The target is a DUF4347 domain-containing protein from Acaryochloridaceae, and the sequence used here may be only one domain of it. DUF stands for "domain of unknown function". The binder is a 65-residue minibinder. Every structure and every ranking below is computed, not measured, so each effect on binding is a prediction.

Target sequence: MSQLMATENRSAETLAESGQHTQSIVVVDAAANNYQYLLTNRLLGIDVHILDGQQDGITQLQTLLQQSQTLSSLHLICQGAPGQLQLGSTLLCEMNLWVYADDIRQWRSSLSDNAEILIYGCDLAANRVGQAFISWLKFLTGAYVHVY

The site lies mostly on target helices, with E94 and M95 in loops beside them. It mixes greasy and aromatic residues (L97, W98, W136, F139, L140) with charged ones (E94, D102, R105, R128).

Starting binder: NNFTPTREELADFSLQLLDEAKEQGISPEAALRAQRRFLELVAERGPGLSREDYEELIEEVIREA

Structure prediction before any mutation:
């Protein structure tokens, strides 16, 4: 009895540890609108971080990700335009991805296989230029990228 | 047959370059360097190129990546 229960408990613990790969964080750019209700939701256990608008958001995000457990999803609440994503002091677009490629590639080490990056509050994919930007970002991060 | 691509047409070439890079197994970082090189060559050689020449440029930068 005791050994059988211990074996079943180890299996349950393994599944629970496996479930830890479903960790998510929410990152809000300082330029984003209406994020105050998200700060209230931190009292409900939602992991929310606000980027400093005066600093490079790529570097800030990299630091946050390096401090996190492996994430299954990353939620970015940002301002932007078709093909342009504001992250802190940086306006990221297809034409300057190469500048940040090493930094953005390093995000992969904090993302699980099949991780999702969900981007809210901007119209990134509204034109062909934006669609190209998203496709390159998917390739660089190895993540599924969704824009809302 | 001079061809001056619009921003949207350059985006189409960029996606074509990305597809080629994936097919060749080129790393994302190297693919971005190839994209930058493609744009440099477009700026240098663009006057006088046909649409087909732009496609050949993509193959050139992928080979060099």
């Amino acid at each position: 009895m005791s050994q059988l229960m211990a074996t079943e408990n180890r299996s349950a613990e393994t599944l629970a540890e496996s479930g830890q790969h479903t960790q998510s964080i929410v990152v809000v750019d300082a330029a984003a609108n209406n994020y105050q209700y998200l700060l209230t939701n931190r009292l409900l256990g939602i992991d929310v971080h606000i980027l400093d608008g005066q600093q490079d958001g790529i570097t800030q995000l990299q630091t946050l990700l390096q401090q996190s457990q492996t994430l299954s999803s990353l939620h970015l609440i940002c301002q932007g335009a078709p093909g342009q994503l504001q992250l802190g002091s940086t306006l990221l677009c297809e034409m300057n991805l190469w500048v940040y490629a090493d930094d953005i590639r390093q995000w992969r080490s904090s993302l699980s296989d099949n991780a999702e990056i969900l981007i809210y509050g901007c119209d990134l994919a509204a034109n062909r230029v934006g669609q190209a930007f998203i496709s390159w970002l998917k390739f660089l991060t190895g993540a599924y990228v969704h824009v809302y | 047959n001079n061809f001056t691509p619009t921003r949207e047409e350059l985006a189409d070439f960029s996606l074509q370059l990305l597809d080629e890079a994936k097919e060749q197994g080129i790393s994302p970082e190297a693919a971005l360097r190839a994209q930058r090189r493609f744009l440099e060559l477009v700026a240098e050689r663009g006057p006088g190129l046909s649409r087909e020449d732009y496609e050949e440029l993509i193959e050139e930068v992928i080979r060099e990546a």

Helices 1 and 2 of the binder make the contacts. On helix 1, D12 forms a salt bridge with the target's R128, L15 rests against A132, and L17 and L18 meet W136. On helix 2, P28 touches F139 and L140, E29 pairs with R105, L32 sits against W136 and L140, and L39 covers M95.

The first variant carries L18Q, in helix 1. In the starting design, L18 lies against the target's S135, W136 and F139, a patch that is part polar and part aromatic. The model ranks the variant better, so L18Q is carried forward. Q18 keeps its contact with both aromatic residues and adds a hydrogen bond to S135, which probably suits this mixed patch better than a purely greasy side chain. Elsewhere, the binder's R7 gains a salt bridge with E94.

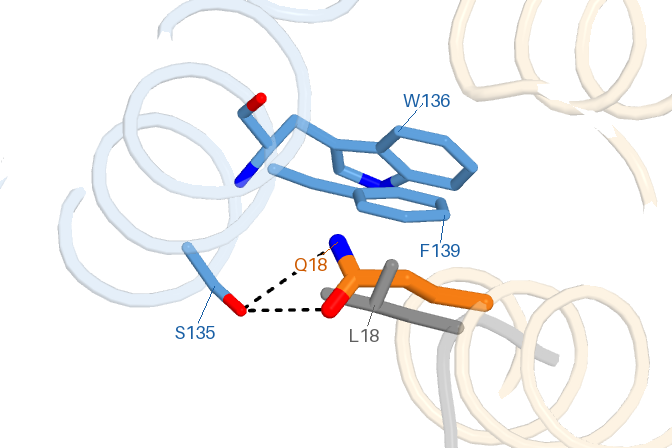
L18Q in close-up, with the old side chain in gray, the new one in orange and the target's S135, W136 and F139 in blue. In every panel, a dashed line is a polar contact in that particular model; only those that persist from model to model count as bonds in the text.

Next come two substitutions together: E8D in helix 1 and R36F in helix 2. In the working design, E8 lies along the target's R128, and R36 lies against W98. This variant is far less likely to bind, by the model. The predicted pose shifts, neither new residue keeps a steady contact with the target, and the R7 salt bridge with E94 disappears. The contacts don't say which substitution is responsible. The working design still differs from the start only by L18Q.

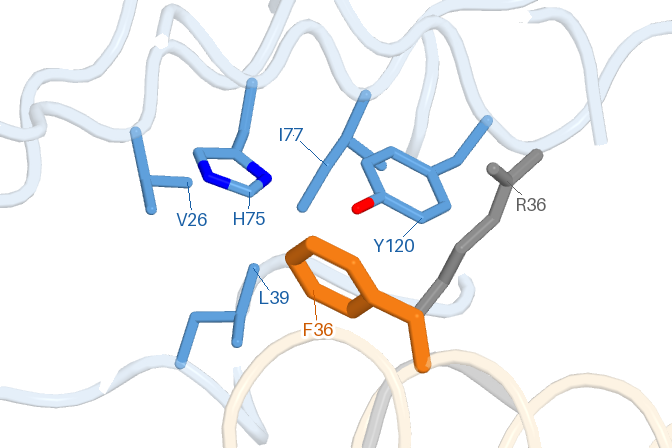
R36F in close-up, with the old binder laid onto the new pose and the target's V26, L39, H75, I77 and Y120 drawn.

R36F returns in the next variant, now paired with A31F one turn or so earlier in helix 2. A31 is a small residue resting against the target's W136, while R36 again covers W98. The pair ranks far worse, and the model offers no reliable placement for the binder. Two bulky aromatic rings replacing a small residue and a charged one may be hard to fit here, but the two effects can't be separated. Neither is kept.

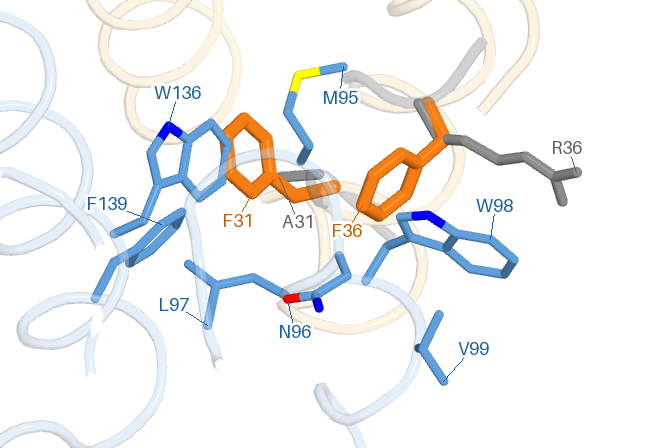
R36F and A31F, with the variant laid onto the earlier design's pose and the target's M95, N96, L97, W98, V99, W136 and F139 drawn.

The following variant combines R7P, near the start of helix 1, with Q35H in helix 2. R7 holds a salt bridge with the target's E94 and touches V129; Q35 sits against W136. Together they are predicted to bind better, and both join L18Q in the working design. P7 has only a faint contact with V129, so the salt bridge is gone. H35, however, hydrogen bonds to E94 and still meets W136, and the binder's S14 also gains a hydrogen bond to E94. Histidine is both polar and aromatic, a plausible match for that pair of neighbors, though the gain belongs to the two substitutions jointly.

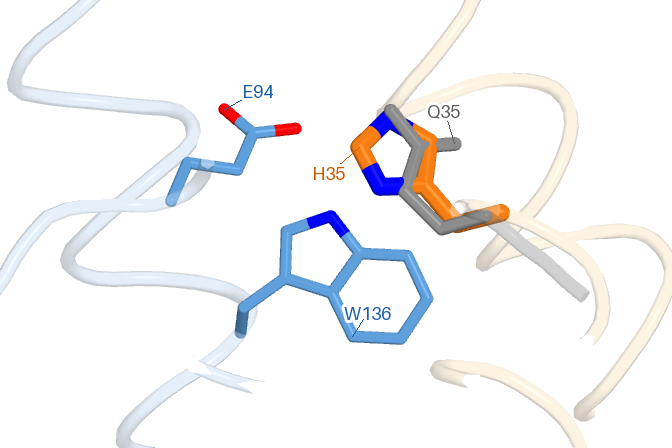
Q35H in close-up, beside the target's E94 and W136.

S27A changes the loop between helices 1 and 2, where S27 has only a marginal contact with the target's F139. The variant ranks about level with the working design, which stays as it is. A27 is just as marginal, now grazing R105. With so little contact before or after, a small effect is unsurprising.

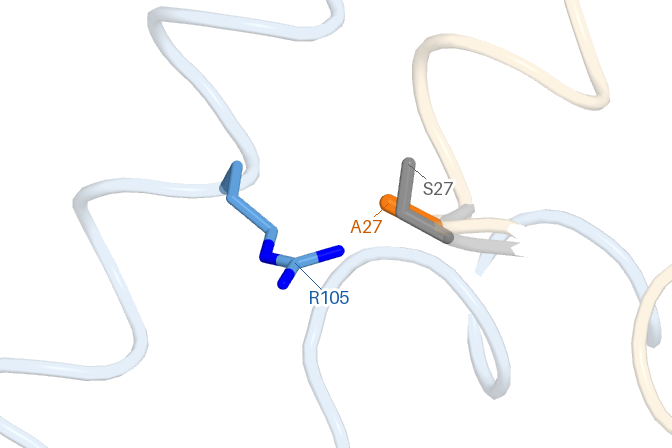
S27A in close-up, with the target's R105 drawn.

L39I sits toward the end of helix 2, where the binder's L39 covers the target's M95. Here too the model sees no real difference, and L39 remains. I39 touches the same methionine. The two side chains are equally greasy and equal in size, which likely explains the tie.

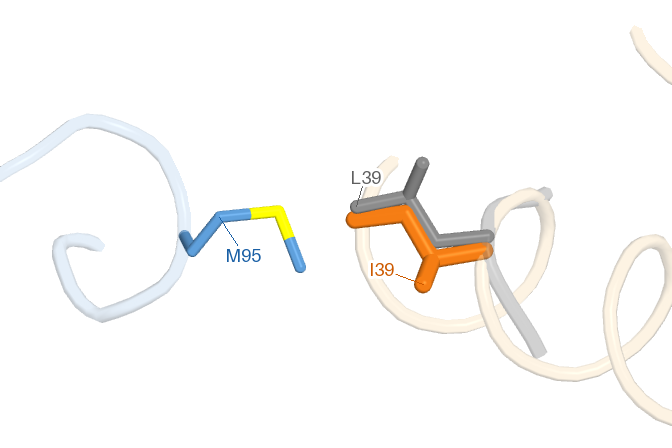
L39I in close-up, against the target's M95.

Two helix 1 positions change in the next variant, Q18F and K22I. Q18 hydrogen bonds to the target's S135 and touches W136 and F139; K22 also lies against F139. The model ranks this pair far worse and finds no trustworthy pose. Both substitutions replace a polar side chain with a greasy one, but from this variant alone the blame can't be assigned. The working design is unchanged.

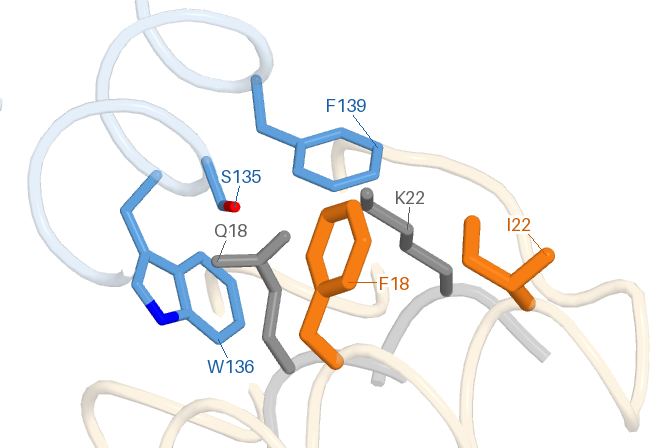
Q18F and K22I in close-up, with the target's S135, W136 and F139.

L32E places an acid in the middle of helix 2. L32 is surrounded by the target's L97, W98, W136 and L140, a largely greasy pocket. The variant is predicted to bind far worse, so L32 stays. E32 keeps only a contact with A101, and the nearby P28 loses its contacts with R105 and L140. A negative charge is probably a poor replacement for a greasy side chain among these neighbors.

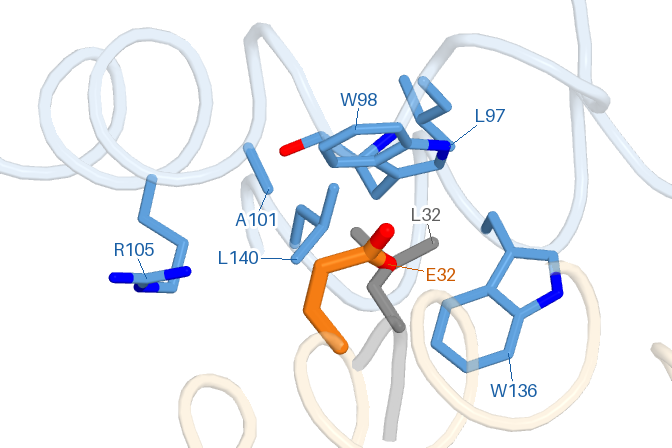
L32E in close-up, with the target's L97, W98, A101, R105, W136 and L140.

The same position then becomes alanine, L32A, alongside I62L in helix 3, where I62 has no steady contact with the target. This time the ranking barely moves, and neither substitution is adopted. A32 still touches W136 but gives up L97, W98 and L140, while L62 remains away from the interface. Elsewhere, R33 of the binder gains a salt bridge with the target's D102, and H35 loses its hydrogen bond to E94. Position 32 seems to tolerate a smaller side chain as long as it stays nonpolar.

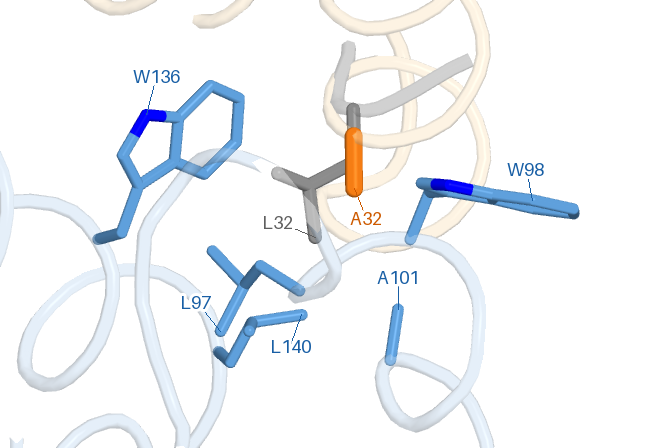
L32A in close-up, with the target's L97, W98, A101, W136 and L140.

K22I comes back, now with H35R. K22 lies against the target's F139, and H35 hydrogen bonds to E94 while touching W136. The variant ranks worse, though not drastically so, and the working design holds. I22 still meets F139. R35 keeps its contact with W136, forms a salt bridge with E94 and hydrogen bonds to that residue's backbone. On paper these contacts look at least as good as before, so they don't explain the drop.

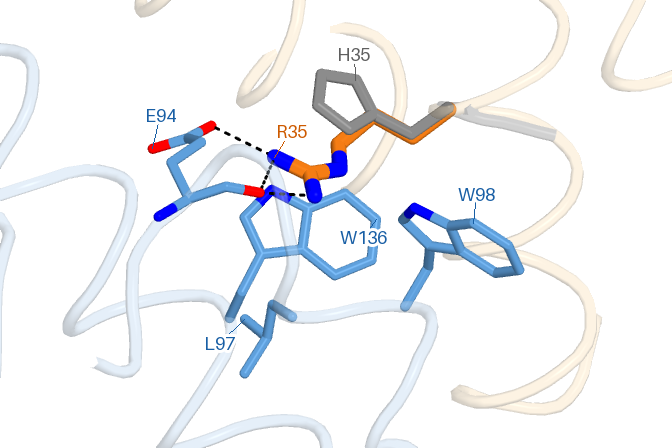
H35R in close-up, with the target's E94, L97, W98 and W136.

Another variant joins Q18F to L32A, one on each contacting helix. Q18 serves S135, W136 and F139 of the target, and L32 fills the space among L97, W98, W136 and L140. By the model, this combination is much less likely to bind, and its pose can't be trusted. L32A was roughly neutral when paired with I62L, which makes Q18F the likelier culprit, although the two could also interact. Both are dropped.

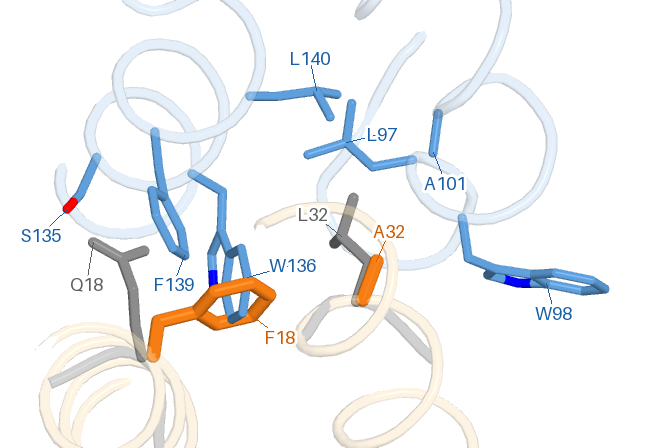
L32A and Q18F, with the variant laid onto the earlier design's pose and the target's L97, W98, A101, S135, W136, F139 and L140 drawn.

Q18A and H35Y come next. Q18 and H35 both touch the target's W136, and each also makes a hydrogen bond, to S135 and E94 respectively. The model puts this variant far below the working design, which is kept. A18 retains only W136, and Y35 retains only its contact with E94. Both hydrogen bonds are lost, a likely part of the cost, though not one that can be divided between the two positions.

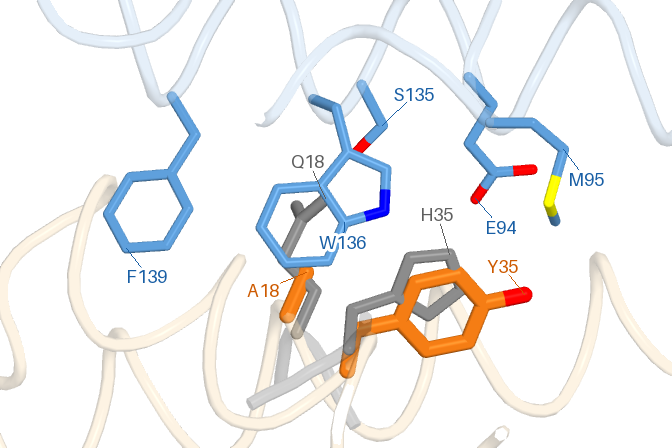
Q18A and H35Y in close-up, with the target's E94, M95, S135, W136 and F139.

Q18A appears again with L15A, also in helix 1, where L15 rests against the target's A132. Again the prediction is far worse, and again nothing is carried forward. A15 still reaches A132, while A18 keeps W136 but loses S135 and F139. P28 also loses its contacts with F139 and L140. Trimming two neighboring side chains probably leaves helix 1 with too little grip, but how much each contributes is open.

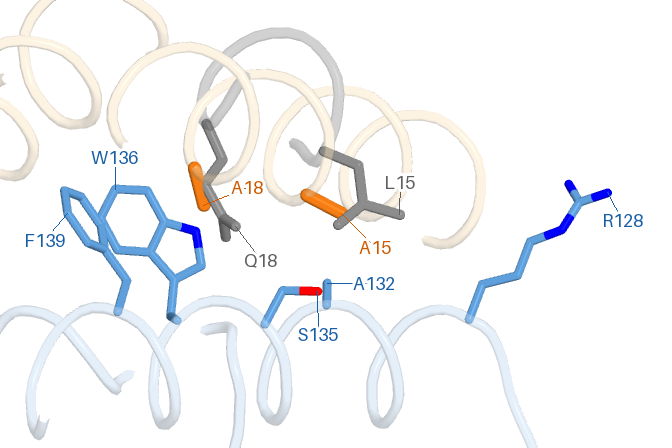
Q18A and L15A in close-up, with the target's R128, A132, S135, W136 and F139.

Now Q18F is tried alone. The side chain it replaces hydrogen bonds to the target's S135 and lies against W136 and F139. The variant ranks far worse, without a dependable pose, so Q18 stays. This isolates the substitution: phenylalanine at 18 is enough by itself to undo the prediction. Its ring is bulkier than glutamine and can't hydrogen bond to S135, so size, lost polarity or both may be at fault.

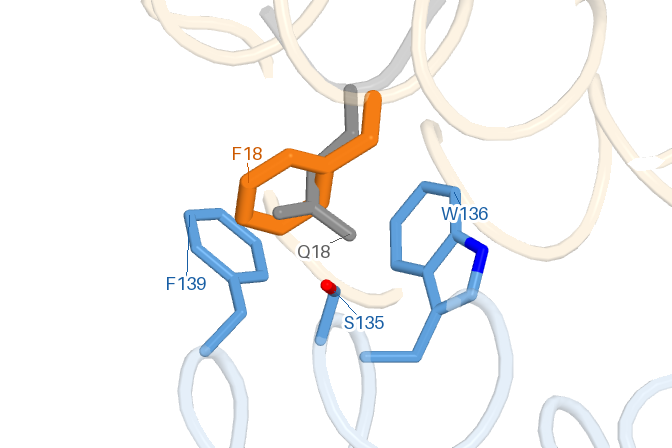
Q18F in close-up, with the target's S135, W136 and F139.

A11G trims helix 1 where A11 touches the target's R128 and V129. The model calls it about even, and A11 is retained. G11 only grazes R128, V129 and A132. Around it, the side chain of Q18 picks up hydrogen bonds to the backbone of A132 and W136, while H35 loses its own to E94. These gains and losses may roughly cancel.

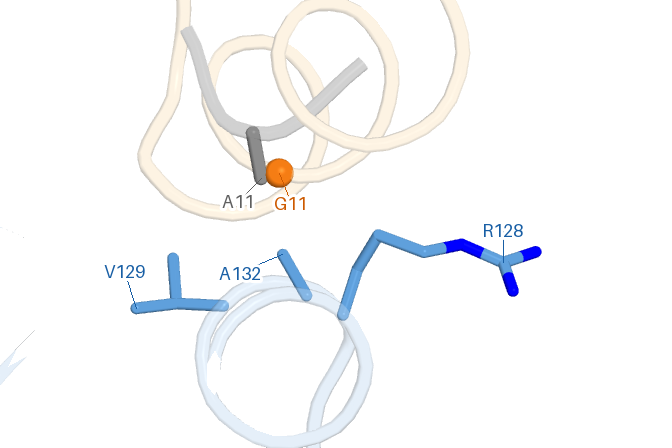
A11G in close-up, with the target's R128, V129 and A132.

S14D and L15M are adjacent substitutions in helix 1. S14 hydrogen bonds to the target's E94 and W136, and L15 rests against A132. Together they are predicted to bind far worse, with no reliable pose, and are set aside. An aspartate near E94 would bring two negative charges close, a plausible problem, but L15M changes at the same time and can't be ruled out.

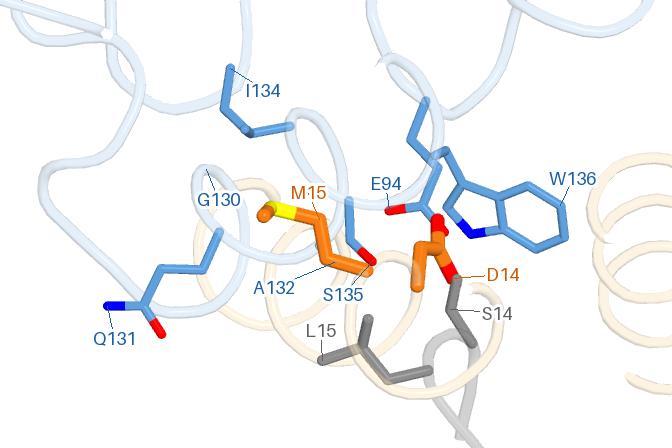
S14D and L15M, with the variant laid onto the earlier design's pose and the target's E94, G130, Q131, A132, I134, S135 and W136 drawn.

P28Y falls in helix 2, where P28 touches the target's R105, F139 and L140. The variant ranks worse, and P28 remains. Y28 reaches the same three residues, so the loss isn't in its own contacts. Nearby, A31 lets go of W136 and L32 lets go of L97; the larger side chain may be disturbing its neighbors.

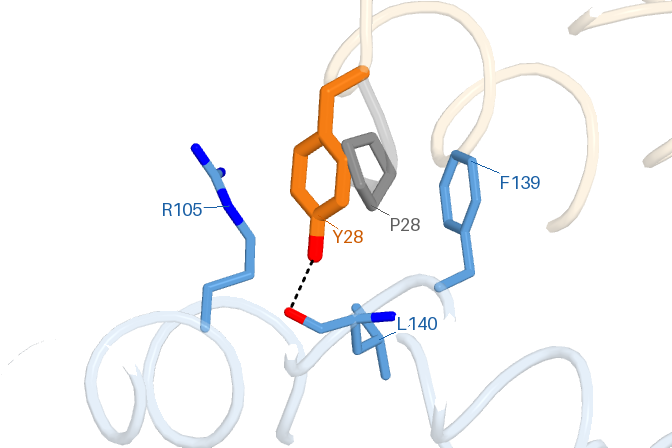
P28Y in close-up, with the target's R105, F139 and L140.

Finally, L32V revisits the greasy pocket formed by the target's L97, W98, W136 and L140. It ranks about the same, so leucine stays. V32 keeps all four contacts and adds A101, consistent with a position that accepts nonpolar side chains of different sizes.

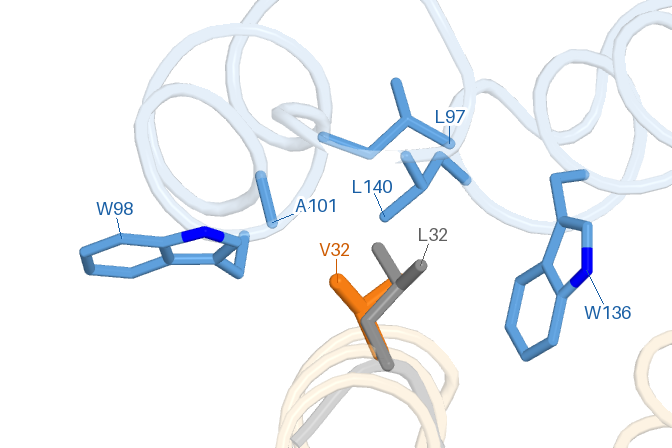
L32V in close-up, with the target's L97, W98, A101, W136 and L140.

The best design overall is therefore the start plus L18Q, R7P and Q35H. It is predicted to bind far better than the starting binder, with a confident modelled interface.

Final binder: NNFTPTPEELADFSLQLQDEAKEQGISPEAALRAHRRFLELVAERGPGLSREDYEELIEEVIREA

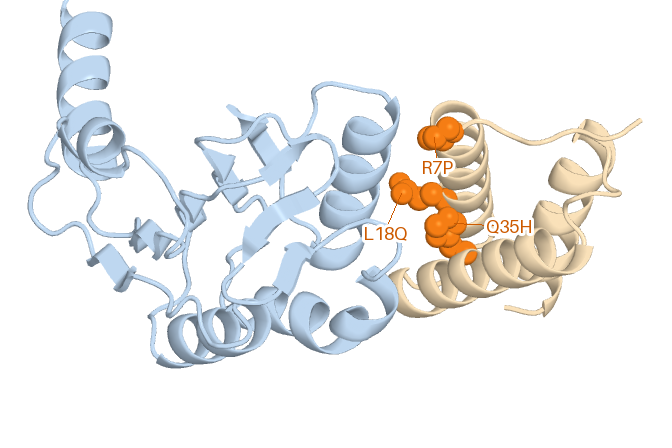
The whole final complex, with the target in pale blue, the binder in pale orange and the side chains that differ from the start as orange spheres.

What does this target want from a binder? The predictions favor a polar side chain at 18 that can hydrogen bond to S135 while lying against W136 and F139. Glutamine outranks leucine there, and phenylalanine is best avoided; alanine looks poor too, but was seen only alongside other changes. Position 32 wants a nonpolar side chain facing L97, W98, W136 and L140. Valine does as well as leucine, alanine appears to, and glutamate doesn't.

At 35, histidine suits E94 and W136 in the model, though it arrived with R7P, and its arginine and tyrosine replacements were also tested in company. Proline is favored over tyrosine at 28. Keeping R36 over W98 looks prudent, since both variants with R36F fell far behind, each with a second substitution. The same caution applies to S14 and L15, while 11, 27 and 39 tolerate the mild changes tried. Overall, the predictions favor matching polar groups to S135 and E94, keeping the pocket around 32 greasy, and avoiding added bulk at 18 and 28.